# Reading an NTF2-family surface, one edit at a time

The target is a nuclear transport factor 2 (NTF2) family protein from the bacterium *Mangrovimonas*; the stretch used here may be a single domain of it.

Target sequence: MSSKEFVKNYYKTDFIYILAHFNDFFHPDCLLHWNSSKGFHSLDHQGIFDFIKRLNAAFPELRTEISHVLQEDNYVTTRYTVYVTTVENDDEETALAHYISIWELKDGKLFKGFEISQLADDDALAANSFSQIKV

The binder is a 64-residue minibinder, mostly helical.

Starting design: MSEEEEDEEFEEVFRRIMKRVGKKLGYSSEELYEYFGNKYPSLYYYYFMISEDELEKLILKKLQ

A model of the two together, with the target as the first chain:
């Protein structure tokens, strides 16, 4: 499986399966550098596991809509939007956040991630320019 | 940082926001804390996504 196909498959895999097989996806020495409007976050192997676990508990359904997956060497860049349902409104899917993530793979696993995110808002969702521009 | 340490950090920030919002809108901070804890379990995710000031603005918008 190519690095591109691996990362695409990761983003399409539900969180319960990822958590149950976590070491098949994430290198034991992995690190995620995540920049949001709050600032920089650095999550190691346990930190990433805990974060995914909290997302799974917070959002009954979560879906990743990928617009681009690009590979150079062992680096994969993905542009995507995360959509969720919430416990308080489980009938309607809404955009949660827009992402660009770069993952370096090592030993066939996610090793170092560099990611930026922007919280989705009603105007962005209505325009949907981020998810509507596909190449 | 451990999951317990992150939970404590979030709890401190969240209670601080509830106190400021309660003062602005005339609610007790404890009423707001219980209200949001029961209605919006996703607020922990927003803590990672946006600044404390932006989270407060989001909460104010949801109450108005």
């Amino acid at each position: 499986m190519s690095s591109k196909e691996f990362v695409k498959n990761y983003y399409k895999t539900d969180f319960i399966y990822i958590l149950a097989h976590f070491n098949d996806f994430f290198h034991p020495d992995c690190l995620l550098h995540w920049n949001s409007s709050k600032g920089f976050h650095s999550l190691d192997h346990q930190g990433i596991f805990d974060f995914i676990k909290r997302l799974n508990a917070a959002f009954p359904e979560l879906r990743t809509e990928i617009s681009h997956v690009l590979q150079e060497d062992n680096y994969v860049t993905t542009r995507y939007t995360v959509y969720v349902t919430t416990v308080e409104n489980d009938d309607e899917e809404t955009a949660l956040a827009h992402y660009i993530s770069i993952w370096e793979l090592k030993d066939g696993k996610l090793f170092k991630g560099f990611e930026i995110s922007q919280l989705a808002d009603d105007d962005a969702l209505a325009a949907n320019s981020f998810s509507q521009i596909k190449v | 940082m451990s999951e317990e340490e992150e939970d404590e950090e979030f709890e401190e920030v969240f209670r601080r926001i509830m106190k400021r919002v309660g003062k602005k809108l005339g609610y007790s901070s404890e009423e707001l804390y219980e209200y949001f804890g029961n209605k919006y379990p996703s607020l922990y995710y927003y803590y990672f996504m946006i600044s404390e000031d932006e989270l407060e603005k989001l909460i104010l918008k949801k109450l108005q």

Everything below is computed, not measured: models generate each complex, and binding is predicted by scoring the interface. Whether any of these designs binds in reality is unknown.

In the starting model, the binder's third helix does most of the touching. Its Tyr45, Tyr46, Phe48 and Met49 meet a largely greasy surface built from the target's Trp34, Phe51, Leu55, Leu96 and Leu119. Tyr47 hydrogen-bonds to the target's Lys38. At the rim, Glu3 and Asp7 on the binder's first helix form salt bridges with the target's Arg54. Each candidate below is compared with the reference, meaning the best design so far.

## Phe48Ala

Phe48 sits near the end of the binder's helix 3. Its ring rests against the target's Trp34 and Phe51, while its backbone hydrogen-bonds to Ser36.

Shown here is the binder carrying Phe48Ala, which is predicted to underperform the reference. The model no longer places residue 48 with confidence. Alanine keeps only a stub of the side chain, so the likely loss is aromatic contact with Trp34 and Phe51.

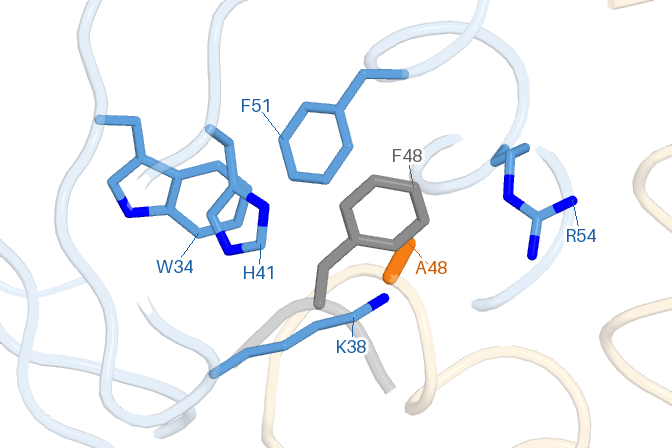
Phe48Ala in close-up, with the old side chain in gray, the new one in orange, and the target's Trp34, Lys38, His41, Phe51 and Arg54 in blue. These views use one predicted model apiece and draw its polar contacts as dashes; the discussion ignores those that don't recur across predictions.

## Tyr44Trp

Tyr44, also on helix 3, lies against the target's Arg54 and nothing else.

Looking at Tyr44Trp, the predicted binding verdict is favorable, and the edit is carried forward. Trp44 now reaches the target's Phe51 and Leu55 as well as Arg54. A larger aromatic surface probably suits this mixed patch, where greasy side chains sit beside a positive charge. Some contacts shift elsewhere too: the binder's Met1 gains a backbone hydrogen bond with the target's Ser42, while Tyr47 loses its side-chain contact with Lys38.

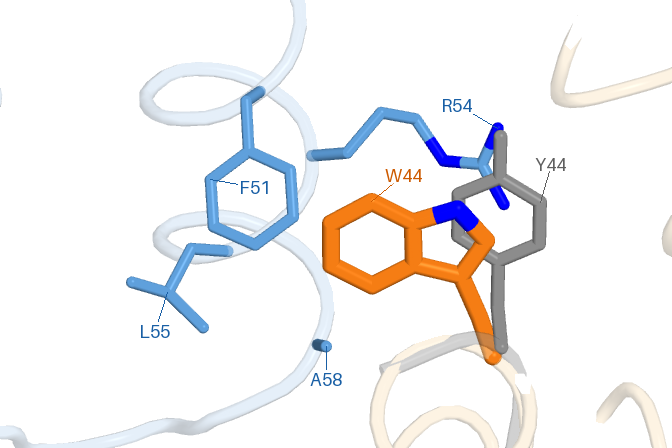
Tyr44Trp beside the target's Phe51, Arg54, Leu55 and Ala58.

## Phe10Val + Phe48Ala

Phe10, on helix 1, only grazes the target's Arg54. In the new reference Phe48 touches His41 as well as Trp34 and Phe51.

Introduced into the binder together, Phe10Val and Phe48Ala give a predicted affinity that is severely compromised. Neither new residue gets a reliable placement. Both edits shrink an aromatic side chain, which may cost contact or support, but the pair cannot show how much each one contributes.

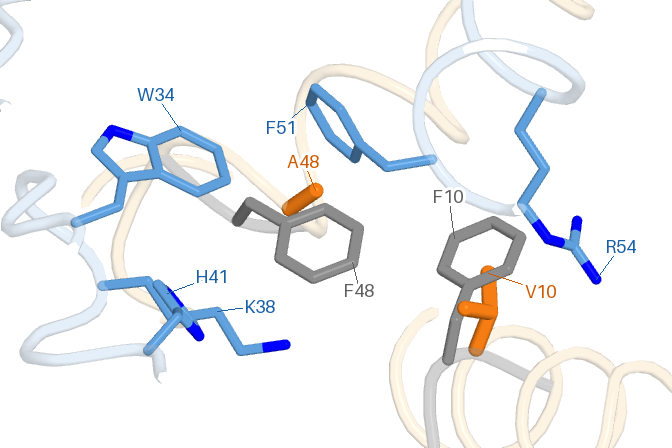
Phe10Val and Phe48Ala, with the target's Trp34, Lys38, His41, Phe51 and Arg54.

## Met1Gln

Met1, at the binder's loose start, shares a backbone-to-backbone hydrogen bond with the target's Ser42.

The predicted binding verdict for Met1Gln is worsened. Gln1 has no lasting contact with the target, and Trp44 loses its touch on Leu55. Other polar contacts appear, including a salt bridge from the binder's Glu6 to Arg54, but they evidently don't compensate in the prediction. The lost anchoring at the chain end is a plausible reason.

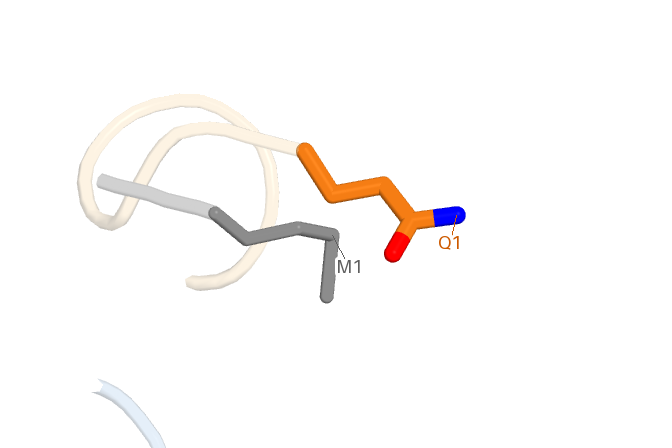
Met1Gln, with the old binder laid onto the new pose; no target residue is close enough to be drawn.

## Lys62Phe

Lys62, on the binder's helix 4, forms a salt bridge with the target's Glu88.

Tagged Lys62Phe, the binder is now predicted to bind the target less readily. Phe62 finds no stable partner. Phenylalanine cannot answer a negative charge, so the missing salt bridge is the likely cost, even though the binder's Ser42 picks up a hydrogen bond to Glu88.

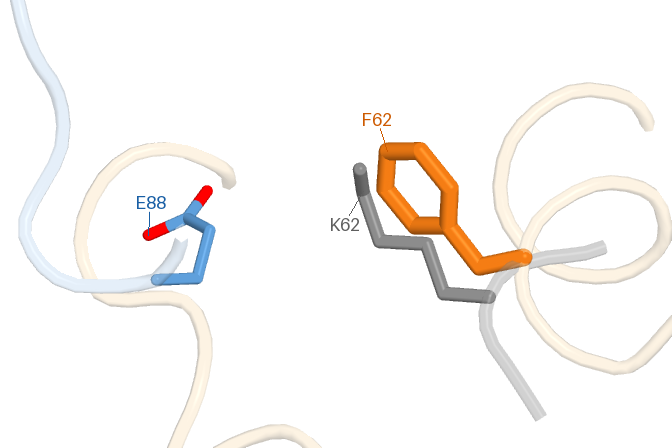
Lys62Phe near the target's Glu88.

## Lys39Arg + Phe48Glu

Lys39, on helix 2, lies along the target's Glu88. Phe48 still fills its place between Trp34, His41 and Phe51.

This doubly edited binder is predicted to fall far short of the reference. The model is unsure where either new side chain goes. Lys39Arg keeps the positive charge, whereas Phe48Glu puts a negative charge where an aromatic ring sat, a poor match for Trp34 and Phe51. That makes Phe48Glu the likelier culprit, though the pair does not prove it.

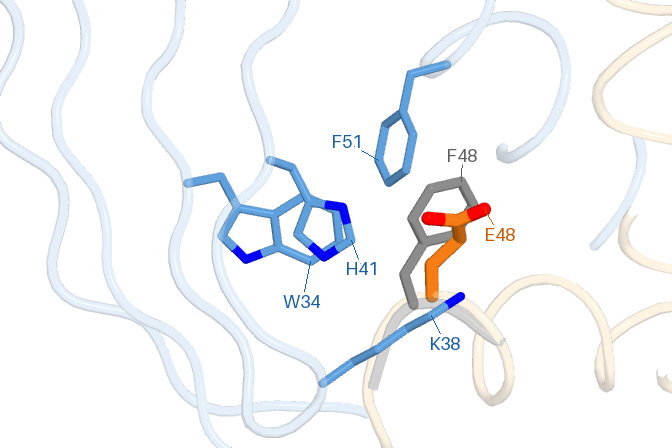
Lys39Arg and Phe48Glu, shown around position 48 with the target's Trp34, Lys38, His41 and Phe51.

## Trp44Asp

Trp44 covers the target's Phe51, Arg54 and Leu55.

Looking at Trp44Asp, the predicted verdict is strongly unfavorable. On paper, aspartate could pair with Arg54, but no dependable position for it emerges. A small charged group cannot replace the indole's contact with Phe51 and Leu55, which probably matters more.

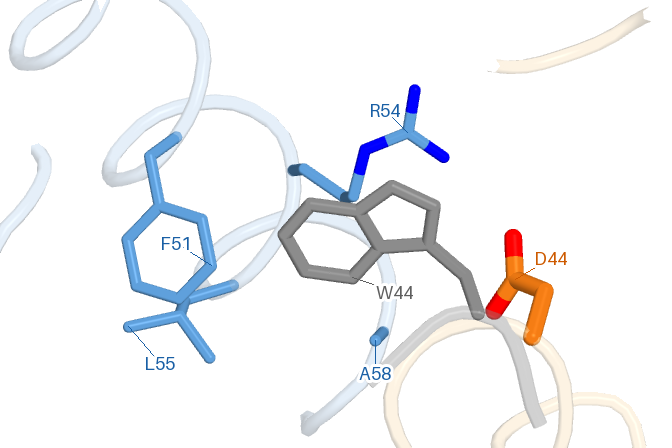
Trp44Asp with the target's Phe51, Arg54, Leu55 and Ala58.

## Trp44Glu + Phe48Asn

These edits alter both large aromatics at once: Trp44 over Phe51, Arg54 and Leu55, and Phe48 against Trp34, His41 and Phe51.

Introduced together, they give a predicted affinity that is greatly reduced. Neither replacement is placed with any certainty. Both swap an aromatic ring for a polar side chain on a largely greasy surface, and the loss can't be divided between them.

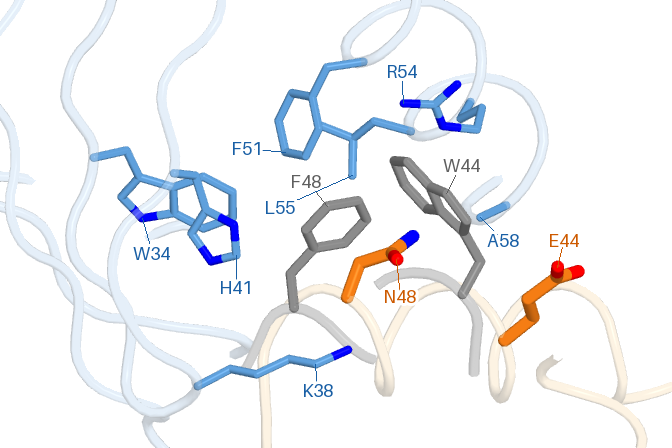
Trp44Glu and Phe48Asn, with the target's Trp34, Lys38, His41, Phe51, Arg54, Leu55 and Ala58.

## Lys39Tyr

Lys39 again lies along the target's Glu88.

The predicted binding verdict for Lys39Tyr is steady, so the reference stays as it was. Tyr39 makes only light contact with Val87 and Glu88. This rim position seems to contribute little, with or without a positive charge.

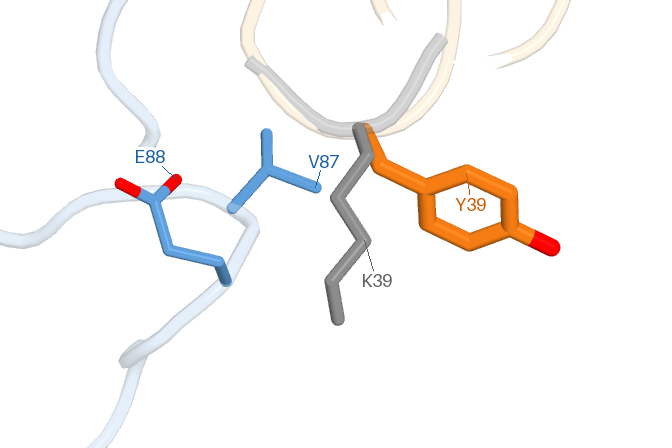
Lys39Tyr near the target's Val87 and Glu88.

## Ile50Pro

Ile50 sits in the loop just after helix 3, with a faint touch on the target's Lys38 and Leu119.

Tagged Ile50Pro, the binder is predicted to bind far less readily. The new residue's position is not trustworthy in the model. So large a drop is hard to blame on such slight contacts; proline's rigid backbone more likely disturbs the binder's own shape here.

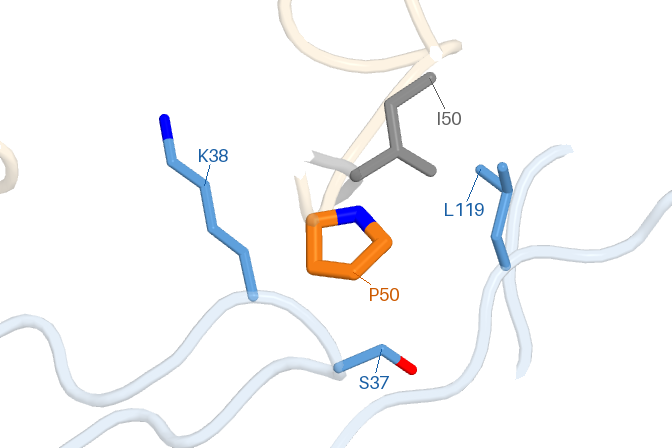
Ile50Pro laid onto the earlier design's pose, with the target's Ser37, Lys38 and Leu119.

## Glu3Met + Met49Gln

Glu3, on helix 1, touches Arg54 but also sits near the target's Asp50, a like charge. Met49, at the end of helix 3, lies against Ser117, Gln118 and Leu119.

This binder is predicted to outperform the reference, and both edits are carried forward. Met3 now nestles among the target's Leu43, Gly47, Asp50 and Phe51. Gln49 hydrogen-bonds to Ser117 and to the backbone of Ser37 while still touching Leu119. Removing a charge clash and adding polar partners both make sense, but the two edits came together, so the credit stays shared.

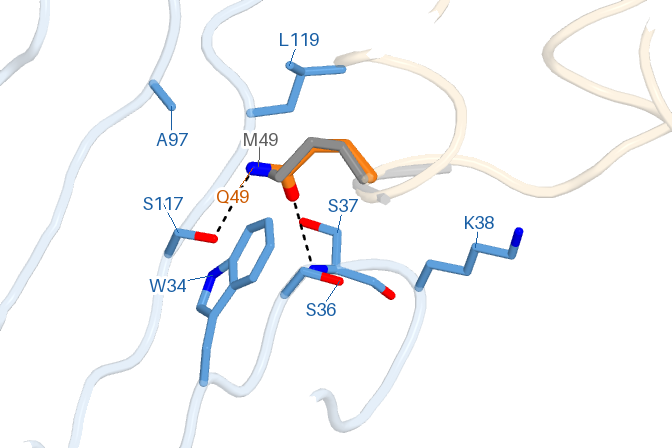
Glu3Met and Met49Gln, shown around position 49 with the target's Trp34, Ser36, Ser37, Lys38, Ala97, Ser117 and Leu119.

## Tyr47Phe

Tyr47, on helix 3, hydrogen-bonds to the target's Lys38 through its backbone.

Looking at Tyr47Phe, the predicted verdict is unfavorable. The backbone bond survives, but Gln49 loses its hydrogen bond to Ser37. The edit itself removes only a hydroxyl, so that polar group may be useful beside Lys38, though the contacts don't settle it.

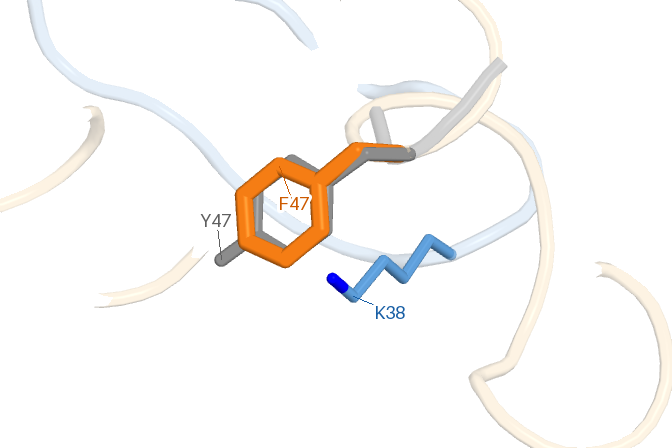
Tyr47Phe beside the target's Lys38.

## Met1Glu

Met1 now just brushes the target's Ser42.

Introduced into the binder, Met1Glu gives a predicted affinity that is compromised. Yet Glu1 touches Ser42 more fully and regains a backbone hydrogen bond with it. The contacts don't explain this result.

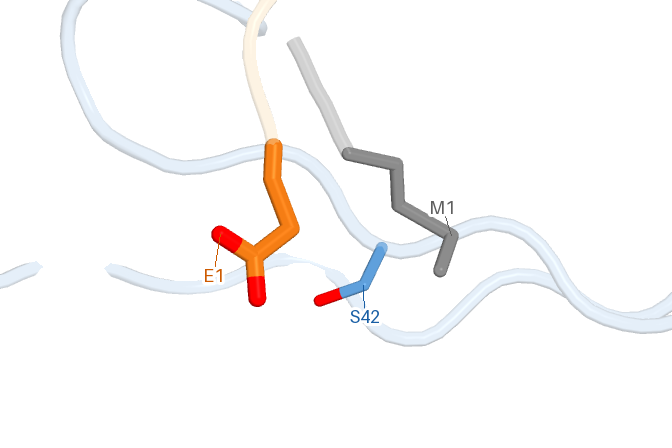
Met1Glu next to the target's Ser42.

## Ser42Glu

The binder's Ser42, early in helix 3, rests on the target's Phe59.

The predicted binding verdict for Ser42Glu is improved, and the edit is carried forward. Glu42 keeps Phe59 and adds Thr86, probably because the longer side chain reaches further. It also sits near Glu88, a like charge that would normally count against it, so the gain appears to come despite the charge.

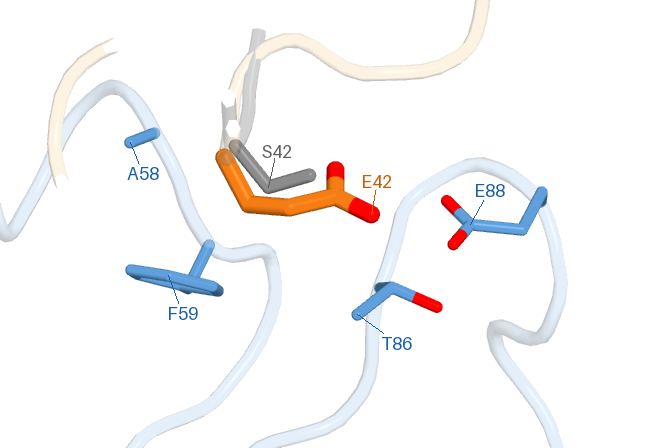
Ser42Glu with the target's Ala58, Phe59, Thr86 and Glu88.

## Trp44Asn

Trp44 still spans Phe51, Arg54 and Leu55.

Tagged Trp44Asn, the binder is predicted to bind much less readily. Asn44 is placed this time, and it even hydrogen-bonds to Arg54, but it no longer reaches Phe51 or Leu55. One polar contact seems a poor trade for that aromatic surface.

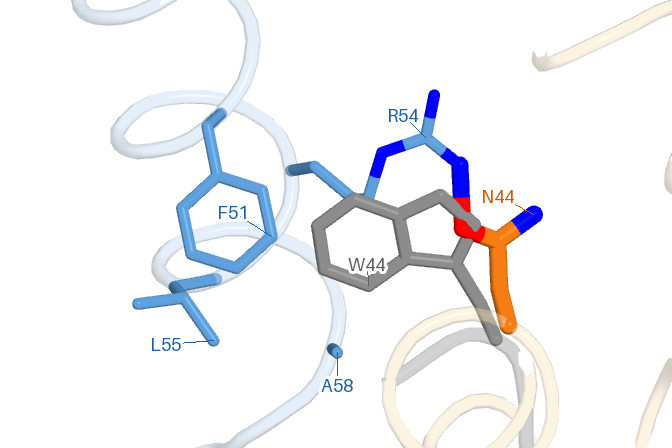
Trp44Asn with the target's Phe51, Arg54, Leu55 and Ala58.

## Asp7Glu

Asp7, on helix 1, forms a salt bridge with the target's Arg54.

This candidate is predicted to match the reference, which remains unchanged. Glu7 keeps the salt bridge, as its identical charge would suggest.

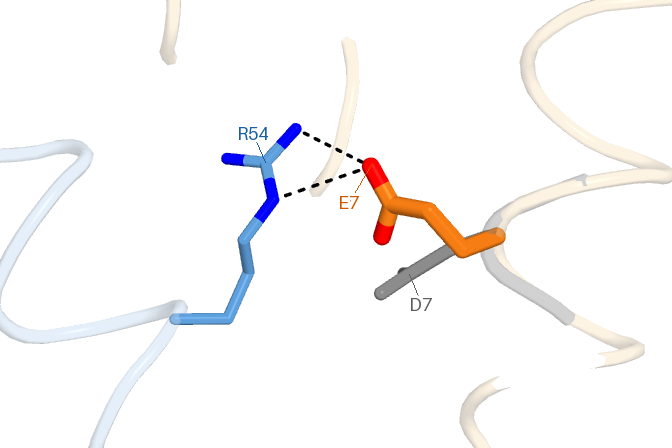
Asp7Glu facing the target's Arg54.

## Lys61Gln

Lys61, on helix 4, has no lasting contact with the target.

Looking at Lys61Gln, the predicted verdict is neutral, and the reference stands. Gln61 makes no lasting contact either, so there is little here for the edit to change.

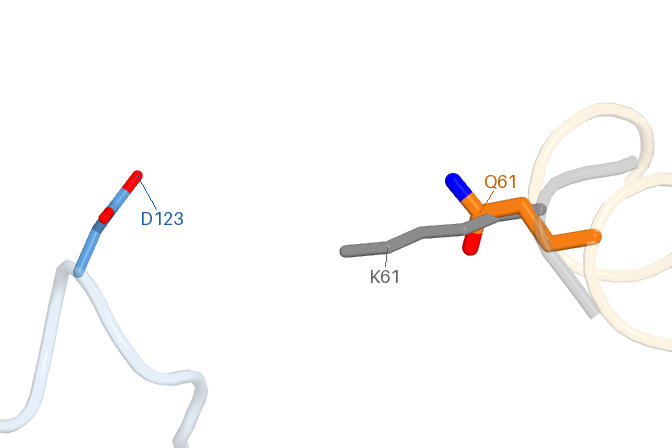
Lys61Gln, with the target's Asp123 drawn.

## Met3Leu

Met3 lies among the target's Leu43, Gly47, Asp50 and Phe51.

Introduced into the binder, Met3Leu gives a predicted affinity that is compromised. Leu3 touches the same four residues, so the contact pattern doesn't explain the drop. Methionine's more flexible side chain may simply fit better.

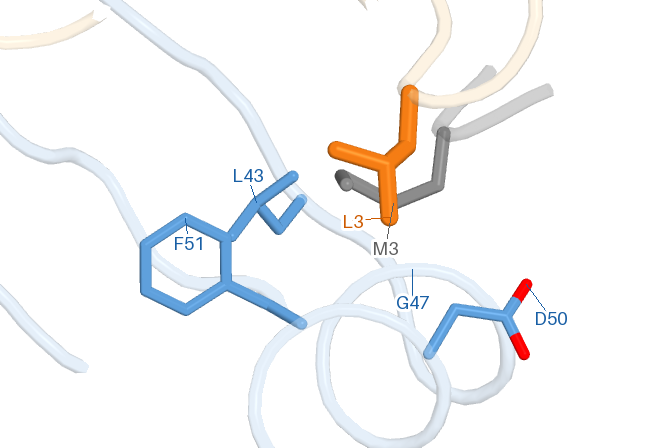
Met3Leu among the target's Leu43, Gly47, Asp50 and Phe51.

## The design that comes out ahead

The best design overall carries Glu3Met, Ser42Glu, Tyr44Trp and Met49Gln. It is predicted to bind far better than the starting design, through an interface the model places with confidence.

Final design: MSMEEEDEEFEEVFRRIMKRVGKKLGYSSEELYEYFGNKYPELWYYYFQISEDELEKLILKKLQ

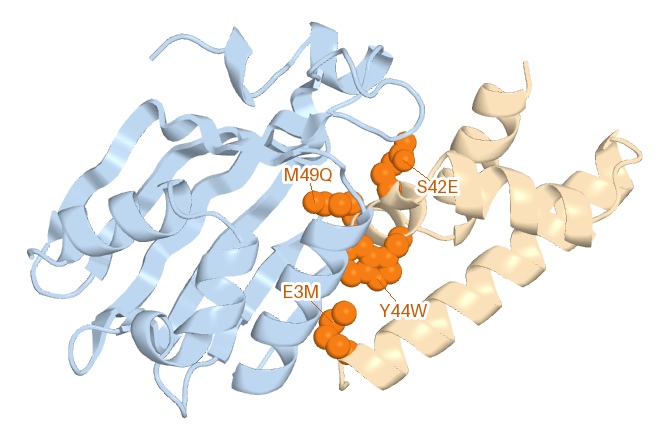
The whole final complex, with the target in pale blue, the binder in pale orange, and the side chains that differ from the start as orange spheres.

## What this target wants from a binder

The predictions favor a helix that presents large aromatic side chains to the target's greasy surface. Position 44 is the clearest case: tryptophan improves on tyrosine, while aspartate and asparagine, each tried alone, cost a great deal. A hydrogen bond or opposite charge for Arg54 does not replace contact with Phe51 and Leu55. Position 48 wants its phenylalanine against Trp34 and Phe51. Alanine alone weakens the prediction, and every pair that alters this residue does much worse.

Around that core, tyrosine is favored over phenylalanine at position 47, beside Lys38. Methionine is favored over leucine at position 3, among Leu43, Gly47 and Phe51. Glutamine at 49 offers polar contact near Ser117, but its benefit was never separated from that of Met3. Glutamate at 42 helps by reaching Phe59 and Thr86, even with Glu88 nearby.

At the rim, an acidic residue at position 7 suits Arg54, and aspartate and glutamate serve equally well. Lys62 looks worth keeping opposite Glu88, and Met1 outdoes both replacements tried, for reasons that remain unclear. Positions 39 and 61 appear more tolerant, judging by the single swaps tried there.

The things to avoid are small or polar replacements for the aromatics at 44 and 48, and proline at position 50, where the binder's own shape is probably at stake.